Antibody changes against a beta-glucoside PTS EIIA domain

The surface this antibody Fv covers is a patch of largely nonpolar beta strands, bordered by loops and a short helical stretch. It belongs to the EIIA type-1 domain of the PTS system beta-glucoside-specific EIIBCA component from Halalkalibacterium halodurans.

Target sequence: DEAFSSGALGEGIAIEPSEGKLFSPVSGMVTALYPTHHALGITTDRGAELLIHIGLDTVQLDGKFFTAHTIQGAQVEKGDLLIEFDIKEIKAAGYAVTTPVIVTN

Starting heavy and light chains: VH: QVQLVQSGAEVKKPGSSVKVSCKASGYTFSDSIIHWVRQAPGQGLEWMGEIFPIFGETDYNQRFKGRVTITADESTSTAYMELSSLRSEDTAVYYCARERFFEQGRIDIWGQGTLVTVSS VL: DIVMTQTPLSLSVTPGQPASISCRSSQSLQYSEDTSLLHWYLQKPGQSPQLLIYEASNRFSGVPDRFSGSGSGTDFTLKISRVEAEDVGVYYCMQNLKFPYTFGQGTKLEIK

Predicted complex (target, then binder):
């Protein structure tokens, strides 16, 4: 299920994931993938830059509970699995899984 | 005319704190990571930490854990680095530097540096 | 932490001659088959660092073609085919594969 937090992050939406799988919402290239795998950027063929950040403050987990299924430079299609994450463990560690999706340009 | 302009030099006593500012212009602040890097006199570069301003999300070099705080104010396009419990070995030039998230790995714009001198 | 070791730490070069600087990492910096997350910076006297080479071999915009980078895994090299007076300064390698990001100790280039 999707949840929207309008205005919280400006030009985007916020998703409350029910499963620990992030699928690409668009086709494009993964132009950025944080070393901790909780955040990534996709640049579409038309040049739109889409930033996806799994959870809030989740860089603090230092990569725990995140598994990347893609890499920087990869071409992806809408629906491809990008990141798996353990919702239960992330929440148990004290972090929200609210996932902002922002178009930055 | 993309640039980062830092606050001026400071002289501090041991045990005090310093807060260095880094004002960005000429680019979109929100989609760039700001790094802080220091250089003691005659020494090499040492990464202190970073902030991703749109999320306020930080990561710190463990060497400075507990003493460094990095913040950002999107409304003024300014990042800050605060170092507490200063010691004489914290005397250094402190740089801020930009990495566009969507051009990962390219720390391409550096501030002019801020000399912080810690002396009794 | 990933330790970055540069050799030599200092070199003096006659103008027009080549220079070569080595950087070795304590862990592989290989990110993918074609990509290593190793970058080179130059800090000229009295100036802030400036990016020269990103991802081991890609020359940043505006960097003269006499600069080239190579290597993969744990061993990387920066080469200057013909050193000029403006090339003096300290050269640093840097990795951004894992936090904390780390620099080599620097290689000071001087003109003889």
């Amino acid at each position: 299920d999707e949840a929207f937090s309008s205005g919280a992050l400006g030009e985007g939406i916020a998703i409350e994931p029910s499963e620990g799988k992030l699928f690409s919402p668009v086709s494009g290239m993964v132009t950025a993938l944080y070393p901790t795998h909780h955040a990534l950027g996709i640049t579409t063929d038309r040049g739109a830059e889409l930033l996806i950040h799994i959870g809030l403050d989740t860089v603090q987990l230092d990569g725990k509970f995140f598994t990347a299924h893609t890499i920087q430079g990869a071409q992806v299609e809408k629906g491809d699995l990008l990141i798996e994450f353990d919702i239960k463990e992330i929440k148990a560690a004290g972090y929200a899984v609210t996932t902002p999706v922002i178009v930055t340009n | 005319q993309v640039q980062l302009v830092q606050s001026g030099a400071e002289v501090k006593k041991p045990g005090s704190s310093v807060k260095v500012s880094c004002k960005a212009s000429g680019y979109t602040f929100s989609d760039s990571i700001i790094h802080w890097v220091r250089q003691a006199p005659g020494q090499g570069l040492e990464w202190m930490g970073e902030i991703f301003p749109i999320f306020g999300e930080t990561d710190y070099n463990q060497r400075f854990k507990g003493r460094v705080t990095i913040t950002a104010d999107e409304s003024t396009s300014t990042a800050y680095m605060e170092l507490s419990s200063l010691r004489s070995e914290d005397t250094a030039v402190y740089y801020c530097a930009r990495e566009r998230f969507f051009e990962q790995g390219r720390i391409d714009i550096w501030g002019q540096g801020t000399l912080v001198t810690v002396s009794s | 932490d990933i330790v970055m070791t540069q050799t030599p730490l200092s070199l003096s070069v006659t103008p027009g001659q080549p220079a070569s600087i080595s950087c070795r990492s304590s862990q592989s910096l290989q990110y993918s088959e074609d990509t290593s997350l190793l970058h080179w910076y130059l800090q000229k006297p009295g100036q802030s660092p400036q990016l020269l080479i990103y991802e081991a071999s890609n020359r940043f915009s505006g960097v003269p073609d006499r600069f080239s980078g190579s290597g993969s895994g744990t061993d990387f090299t920066l080469k200057i085919s013909r050193v000029e007076a403006e090339d003096v300064g300290v050269y640093y390698c840097m990795q951004n594969l894992k936090f904390p990001y780390t620099f080599g100790q620097g290689t000071k280039l001087e003109i003889k």

All structures and outcomes here are computed predictions, not measurements. Residues are numbered sequentially along each chain, not by an antibody scheme. Each variant is made from, and compared with, the parent, meaning the best design so far.

1. Suppose light Y31E is present: would the antibody bind more poorly? No, it is predicted to bind about as well, and the parent stays. In CDR-L1, glutamate keeps the tyrosine's contacts with target I71 and Q72, including the hydrogen bond to the Q72 backbone. This loop of the target apparently does not require an aromatic partner.

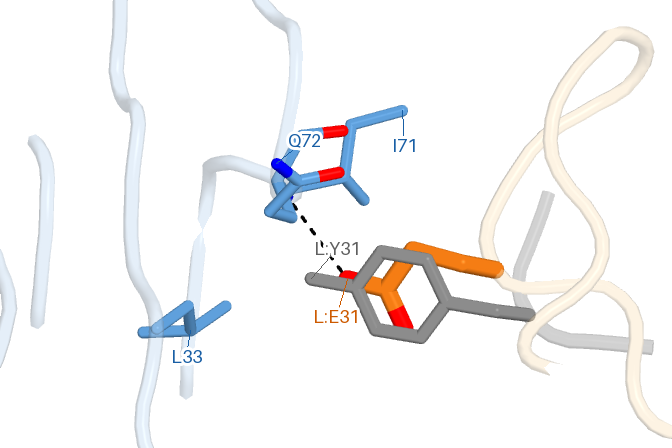
Light Y31E beside target L33, I71 and Q72, with the old side chain gray, the new one orange and target residues blue. Each close-up shows one of several predicted models, with close polar atoms joined by dashes; some don't hold up in repeat predictions, and the text doesn't count them.

2. What is the binding outcome of heavy F102Q with light N96A? Predicted binding is severely impaired, and both are dropped. In the parent, heavy F102 in CDR-H3 lies against target G41, E49, L50, L51 and T104, while light N96 in CDR-L3 only grazes target P35. The variant cannot be placed reliably on the target. Losing a well-packed ring to a polar amide is the likelier cause, though the changes are not separated.

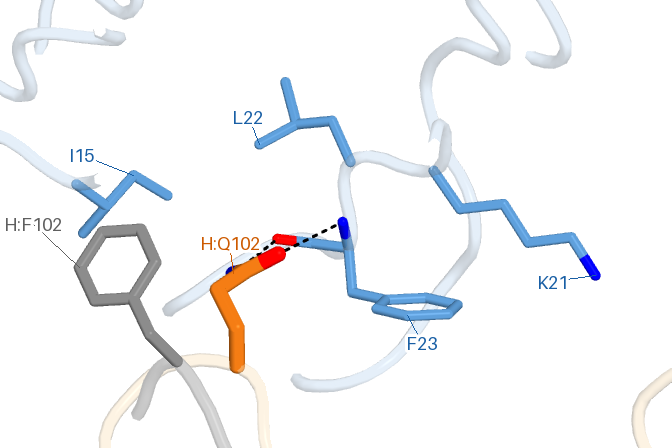
Heavy F102Q, with the parent laid onto the variant's pose and target I15, K21, L22 and F23 drawn.

3. Does the heavy D31S variant gain or lose affinity? Neither: computed affinity is conserved, and aspartate stays. Serine in CDR-H1 still touches target T104 and removes a negative charge near target E49. That repulsion may be mild, or its relief may be offset as heavy E57 loses its hydrogen bond to target H38.

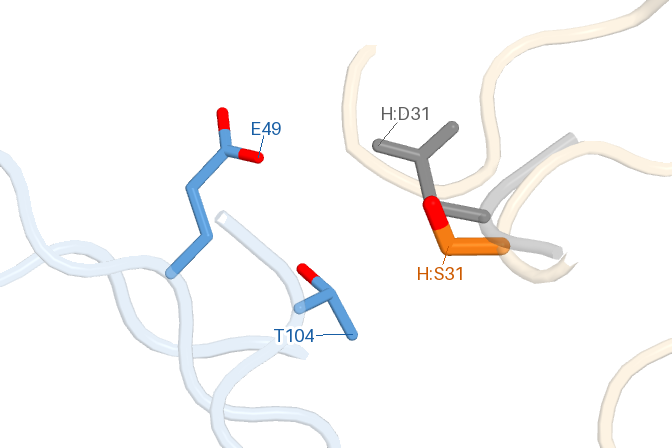
Heavy D31S with target E49 and T104.

4. Suppose heavy F55M and light Y101F are present: would binding be poorer? No, it is predicted to be better, and this variant becomes the parent. In CDR-H2, methionine keeps the ring's contacts with target L51 and H53 but gives up P100 and I102. Light 101 in CDR-L3 rests on target P35 with or without its hydroxyl. A more flexible fit on the strands or a less polar neighbour for the proline could help, but neither change can be credited alone.

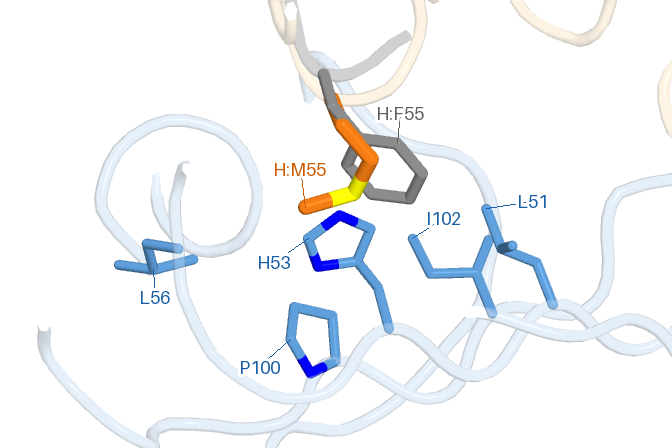
Heavy F55M among target L51, H53, L56, P100 and I102.

5. How does binding fare with heavy M55L and heavy Q104W? It is essentially unchanged in the prediction, so neither is kept. Leucine holds target H53 and trades L51 for P100. Tryptophan in CDR-H3 retains the glutamine's contacts, reaches target Y34 and P35, and hydrogen-bonds to target Q72. Meanwhile, the hydrogen bonds from heavy E50 to target Y34 and from heavy E57 to target H38 disappear, perhaps cancelling any benefit.

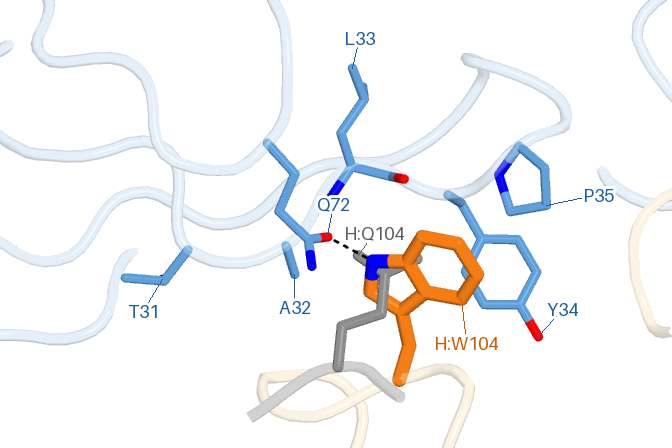
Heavy Q104W with target T31, A32, L33, Y34, P35 and Q72.

6. Does heavy E50G raise or lower affinity? It lowers predicted affinity, and the parent stands. This CDR-H2 glutamate hydrogen-bonds to target Y34, whereas glycine makes no lasting contact and heavy E99 bonds to that tyrosine instead. Since the previous variant loses the same bond without a net cost, the harm may come from the gap or extra flexibility that glycine leaves.

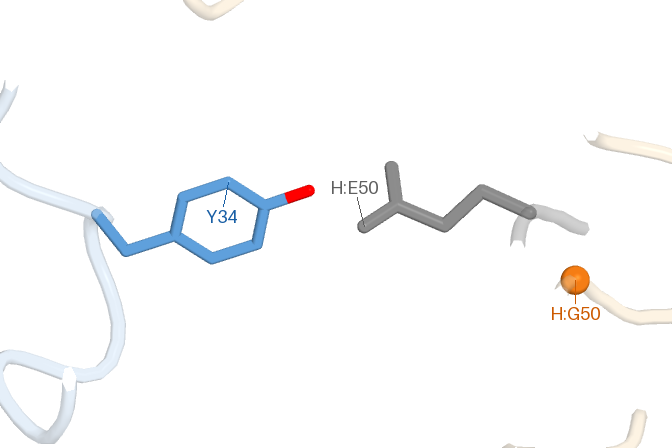
Heavy E50G with target Y34.

7. If heavy F52Q and light E55S are introduced, is the antibody a poorer binder? Yes, a poorer one as modelled, and both are discarded. Heavy F52 in CDR-H2 presses against target Y34 and L51, which glutamine only brushes. Light 55 in CDR-L2 loses a marginal contact with target Q72. A polar amide plausibly suits the tyrosine and leucine less well, although the light change may contribute.

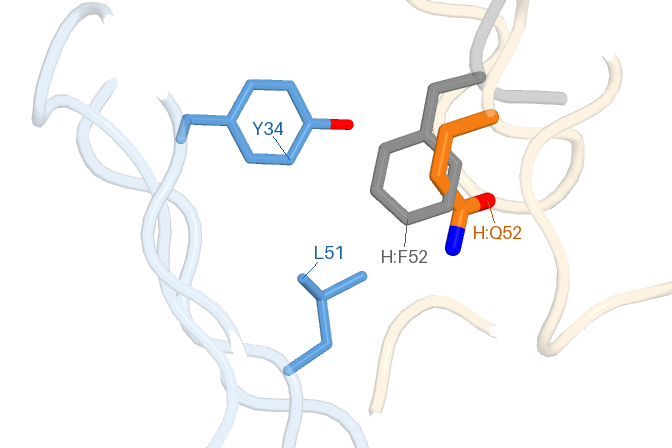
Heavy F52Q with target Y34 and L51.

8. What happens to binding with heavy Q104H and light Y31N? Modelled binding is impaired, and the parent is retained. Histidine shifts to target Y34 and P35, leaving A32, L33 and Q72, while the short asparagine lets go of target I71 and Q72. Hydrogen bonds to the target backbone at L33 and Q72 go with them. This edge of the interface seems to loosen, through either change or both.

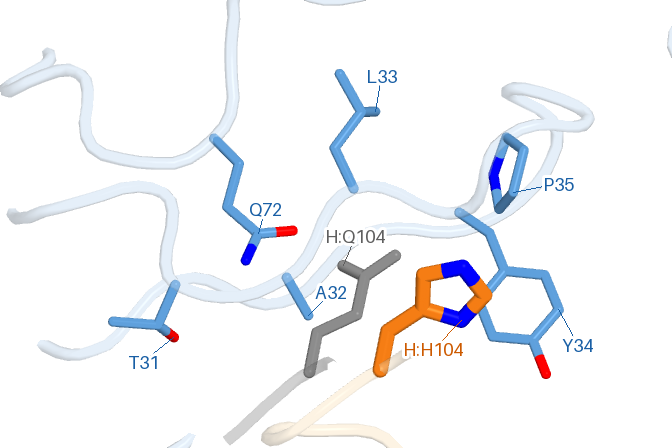
Heavy Q104H with target T31, A32, L33, Y34, P35 and Q72.

9. Is affinity gained or lost with heavy M55V? Neither: it is expected to stay about level, and methionine remains. Valine keeps target H53, loses L51, and picks up A3 and P100. Together with the leucine variant, this suggests that the spot accepts aliphatic side chains of several shapes.

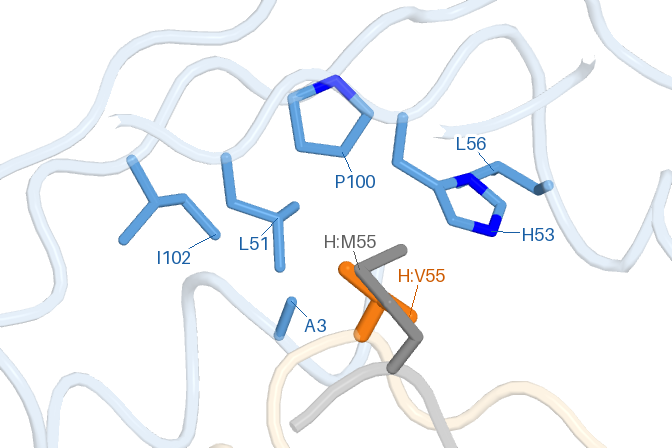
Heavy M55V among target A3, L51, H53, L56, P100 and I102.

10. Suppose the antibody carries heavy E103G: would it bind less well? No, predicted binding improves, and the change is carried forward. The CDR-H3 glutamate has no stable target contact, and glycine scarcely reaches target T31. Its neighbour, heavy Q104, however, leaves target A32 to settle against T31 with a backbone-to-backbone hydrogen bond. Glycine may free the loop to pair with this strand. The gain comes despite heavy I33 and E50 losing their interactions with target Y34.

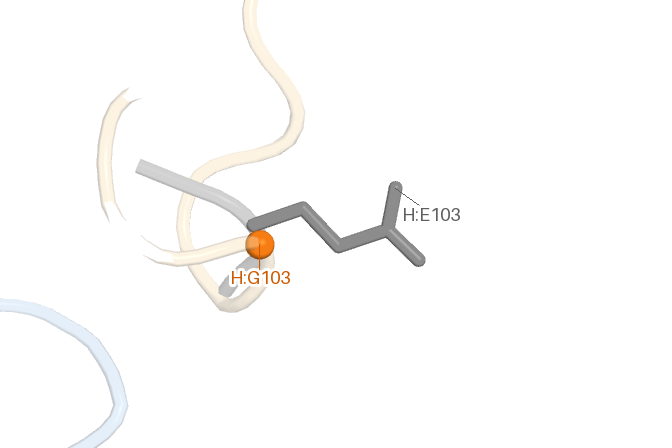
Heavy E103G, with no target residue near enough to be drawn.

11. How does heavy I54V affect binding? The prediction is that binding is probably impaired, so isoleucine stays. In CDR-H2 it touches target L51 and T104, while the shorter valine meets target L9 instead. Heavy E57 also loses its hydrogen bond to the backbone of target T58. If the loss is real, the extra carbon may be needed to reach the strand surface.

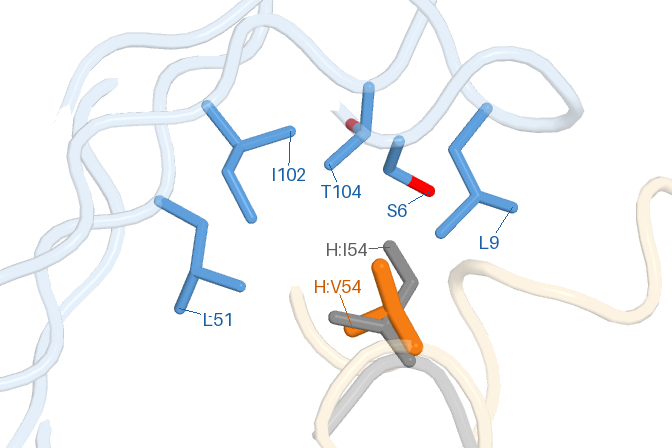
Heavy I54V with target S6, L9, L51, I102 and T104.

12. Does the variant with heavy F52L and heavy Q104T gain or lose affinity? Neither: modelled affinity holds about steady, and the parent is kept. Leucine stays against target Y34 but loses close contact with L51. Threonine reproduces the glutamine's contacts with target T31 and Q72. The hydrogen bonds at heavy 104 now come from its backbone, which may explain why a smaller side chain serves.

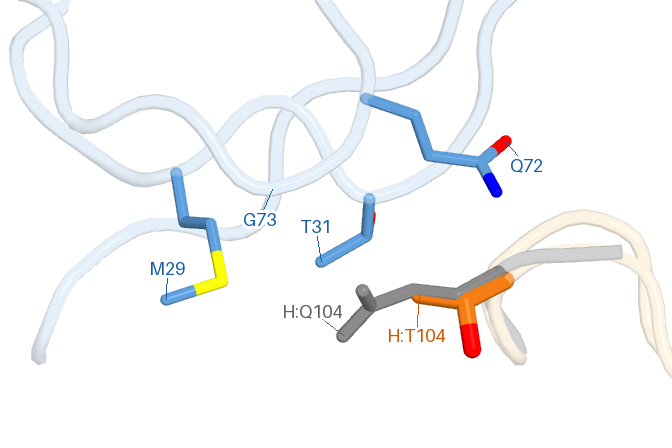
Heavy Q104T with target M29, T31, Q72 and G73.

13. Suppose heavy F52L comes with light F99Y: would binding suffer? No, it is predicted to improve, and this variant becomes the parent. Leucine only skims target Y34 and L51, where phenylalanine sat closely. Tyrosine in CDR-L3 keeps target P35 and T36 but leaves Y34. Elsewhere, heavy D31, I54 and M55 gain contact with target T104, I102 and P100, respectively. The previous variant points toward the tyrosine or the pairing as the cause, but neither change is tested alone, and their own contacts do not explain the gain.

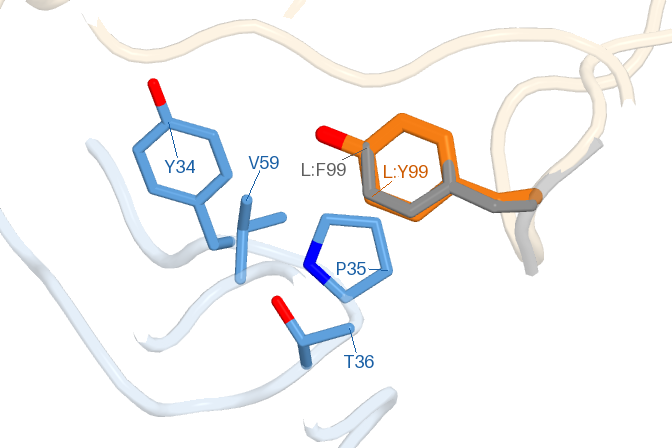
Light F99Y with target Y34, P35, T36 and V59.

14. What does light T35R do to binding? Computed binding is about the same, and threonine stays. Arginine reaches from CDR-L1 to hydrogen-bond with the backbone of target Q72, whereas threonine has no persistent contact. Heavy I54 and M55 also form backbone bonds with target A8 and F4, but leave I102 and P100. These exchanges may balance, and a bond at the rim may add little in competition with water.

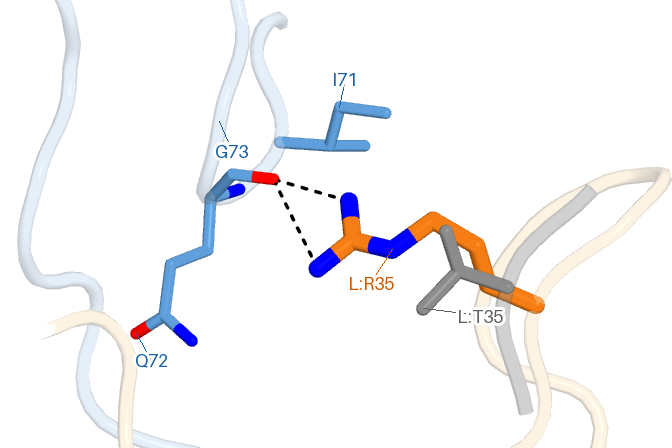
Light T35R with target I71, Q72 and G73.

The best design overall is variant 13, which carries heavy F52L, F55M and E103G with light F99Y and Y101F. It is predicted to bind far better than the starting antibody, and its interface is modelled with confidence.

Final heavy and light chains: VH: QVQLVQSGAEVKKPGSSVKVSCKASGYTFSDSIIHWVRQAPGQGLEWMGEILPIMGETDYNQRFKGRVTITADESTSTAYMELSSLRSEDTAVYYCARERFFGQGRIDIWGQGTLVTVSS VL: DIVMTQTPLSLSVTPGQPASISCRSSQSLQYSEDTSLLHWYLQKPGQSPQLLIYEASNRFSGVPDRFSGSGSGTDFTLKISRVEAEDVGVYYCMQNLKYPFTFGQGTKLEIK

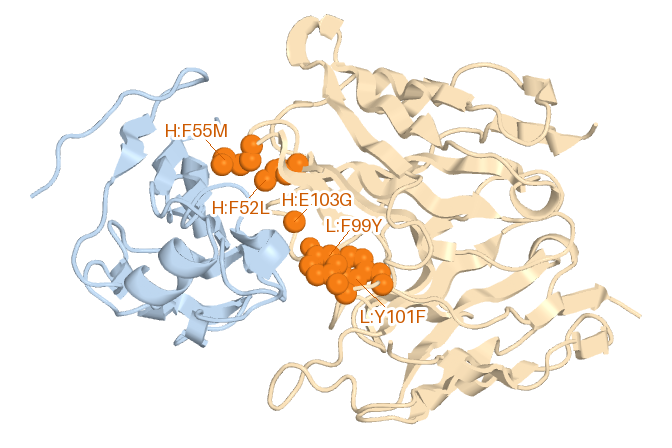
The whole final complex, with the target pale blue, the antibody pale orange and side chains that differ from the start as orange spheres.

The predictions favor nonpolar cover for the strands around target L51. The rings of heavy F101 and F102 supply it, alongside aliphatic side chains at heavy 54 and 55. Isoleucine is probably preferable to valine at heavy 54, while heavy 55 is more permissive. Aromatic light Y99 and F101 cover the target loop at P35.

Polar contacts surround this centre. Heavy R100 forms a salt bridge with target E49, and heavy E57 hydrogen-bonds to target H38, H53 and the backbone of the short helix, though these two positions, like heavy F101, are never varied. Glycine is favored at heavy 103, apparently letting the backbone of heavy 104 pair with target T31. At light 31, either tyrosine or glutamate reaches the backbone of target Q72.

The predictions argue against glycine at heavy 50. Less directly, because the changes come in pairs, they also disfavor glutamine at heavy 102 or 52, and histidine at heavy 104 together with asparagine at light 31. Larger side chains that simply add contacts around target Q72 bring no clear gain in predicted binding.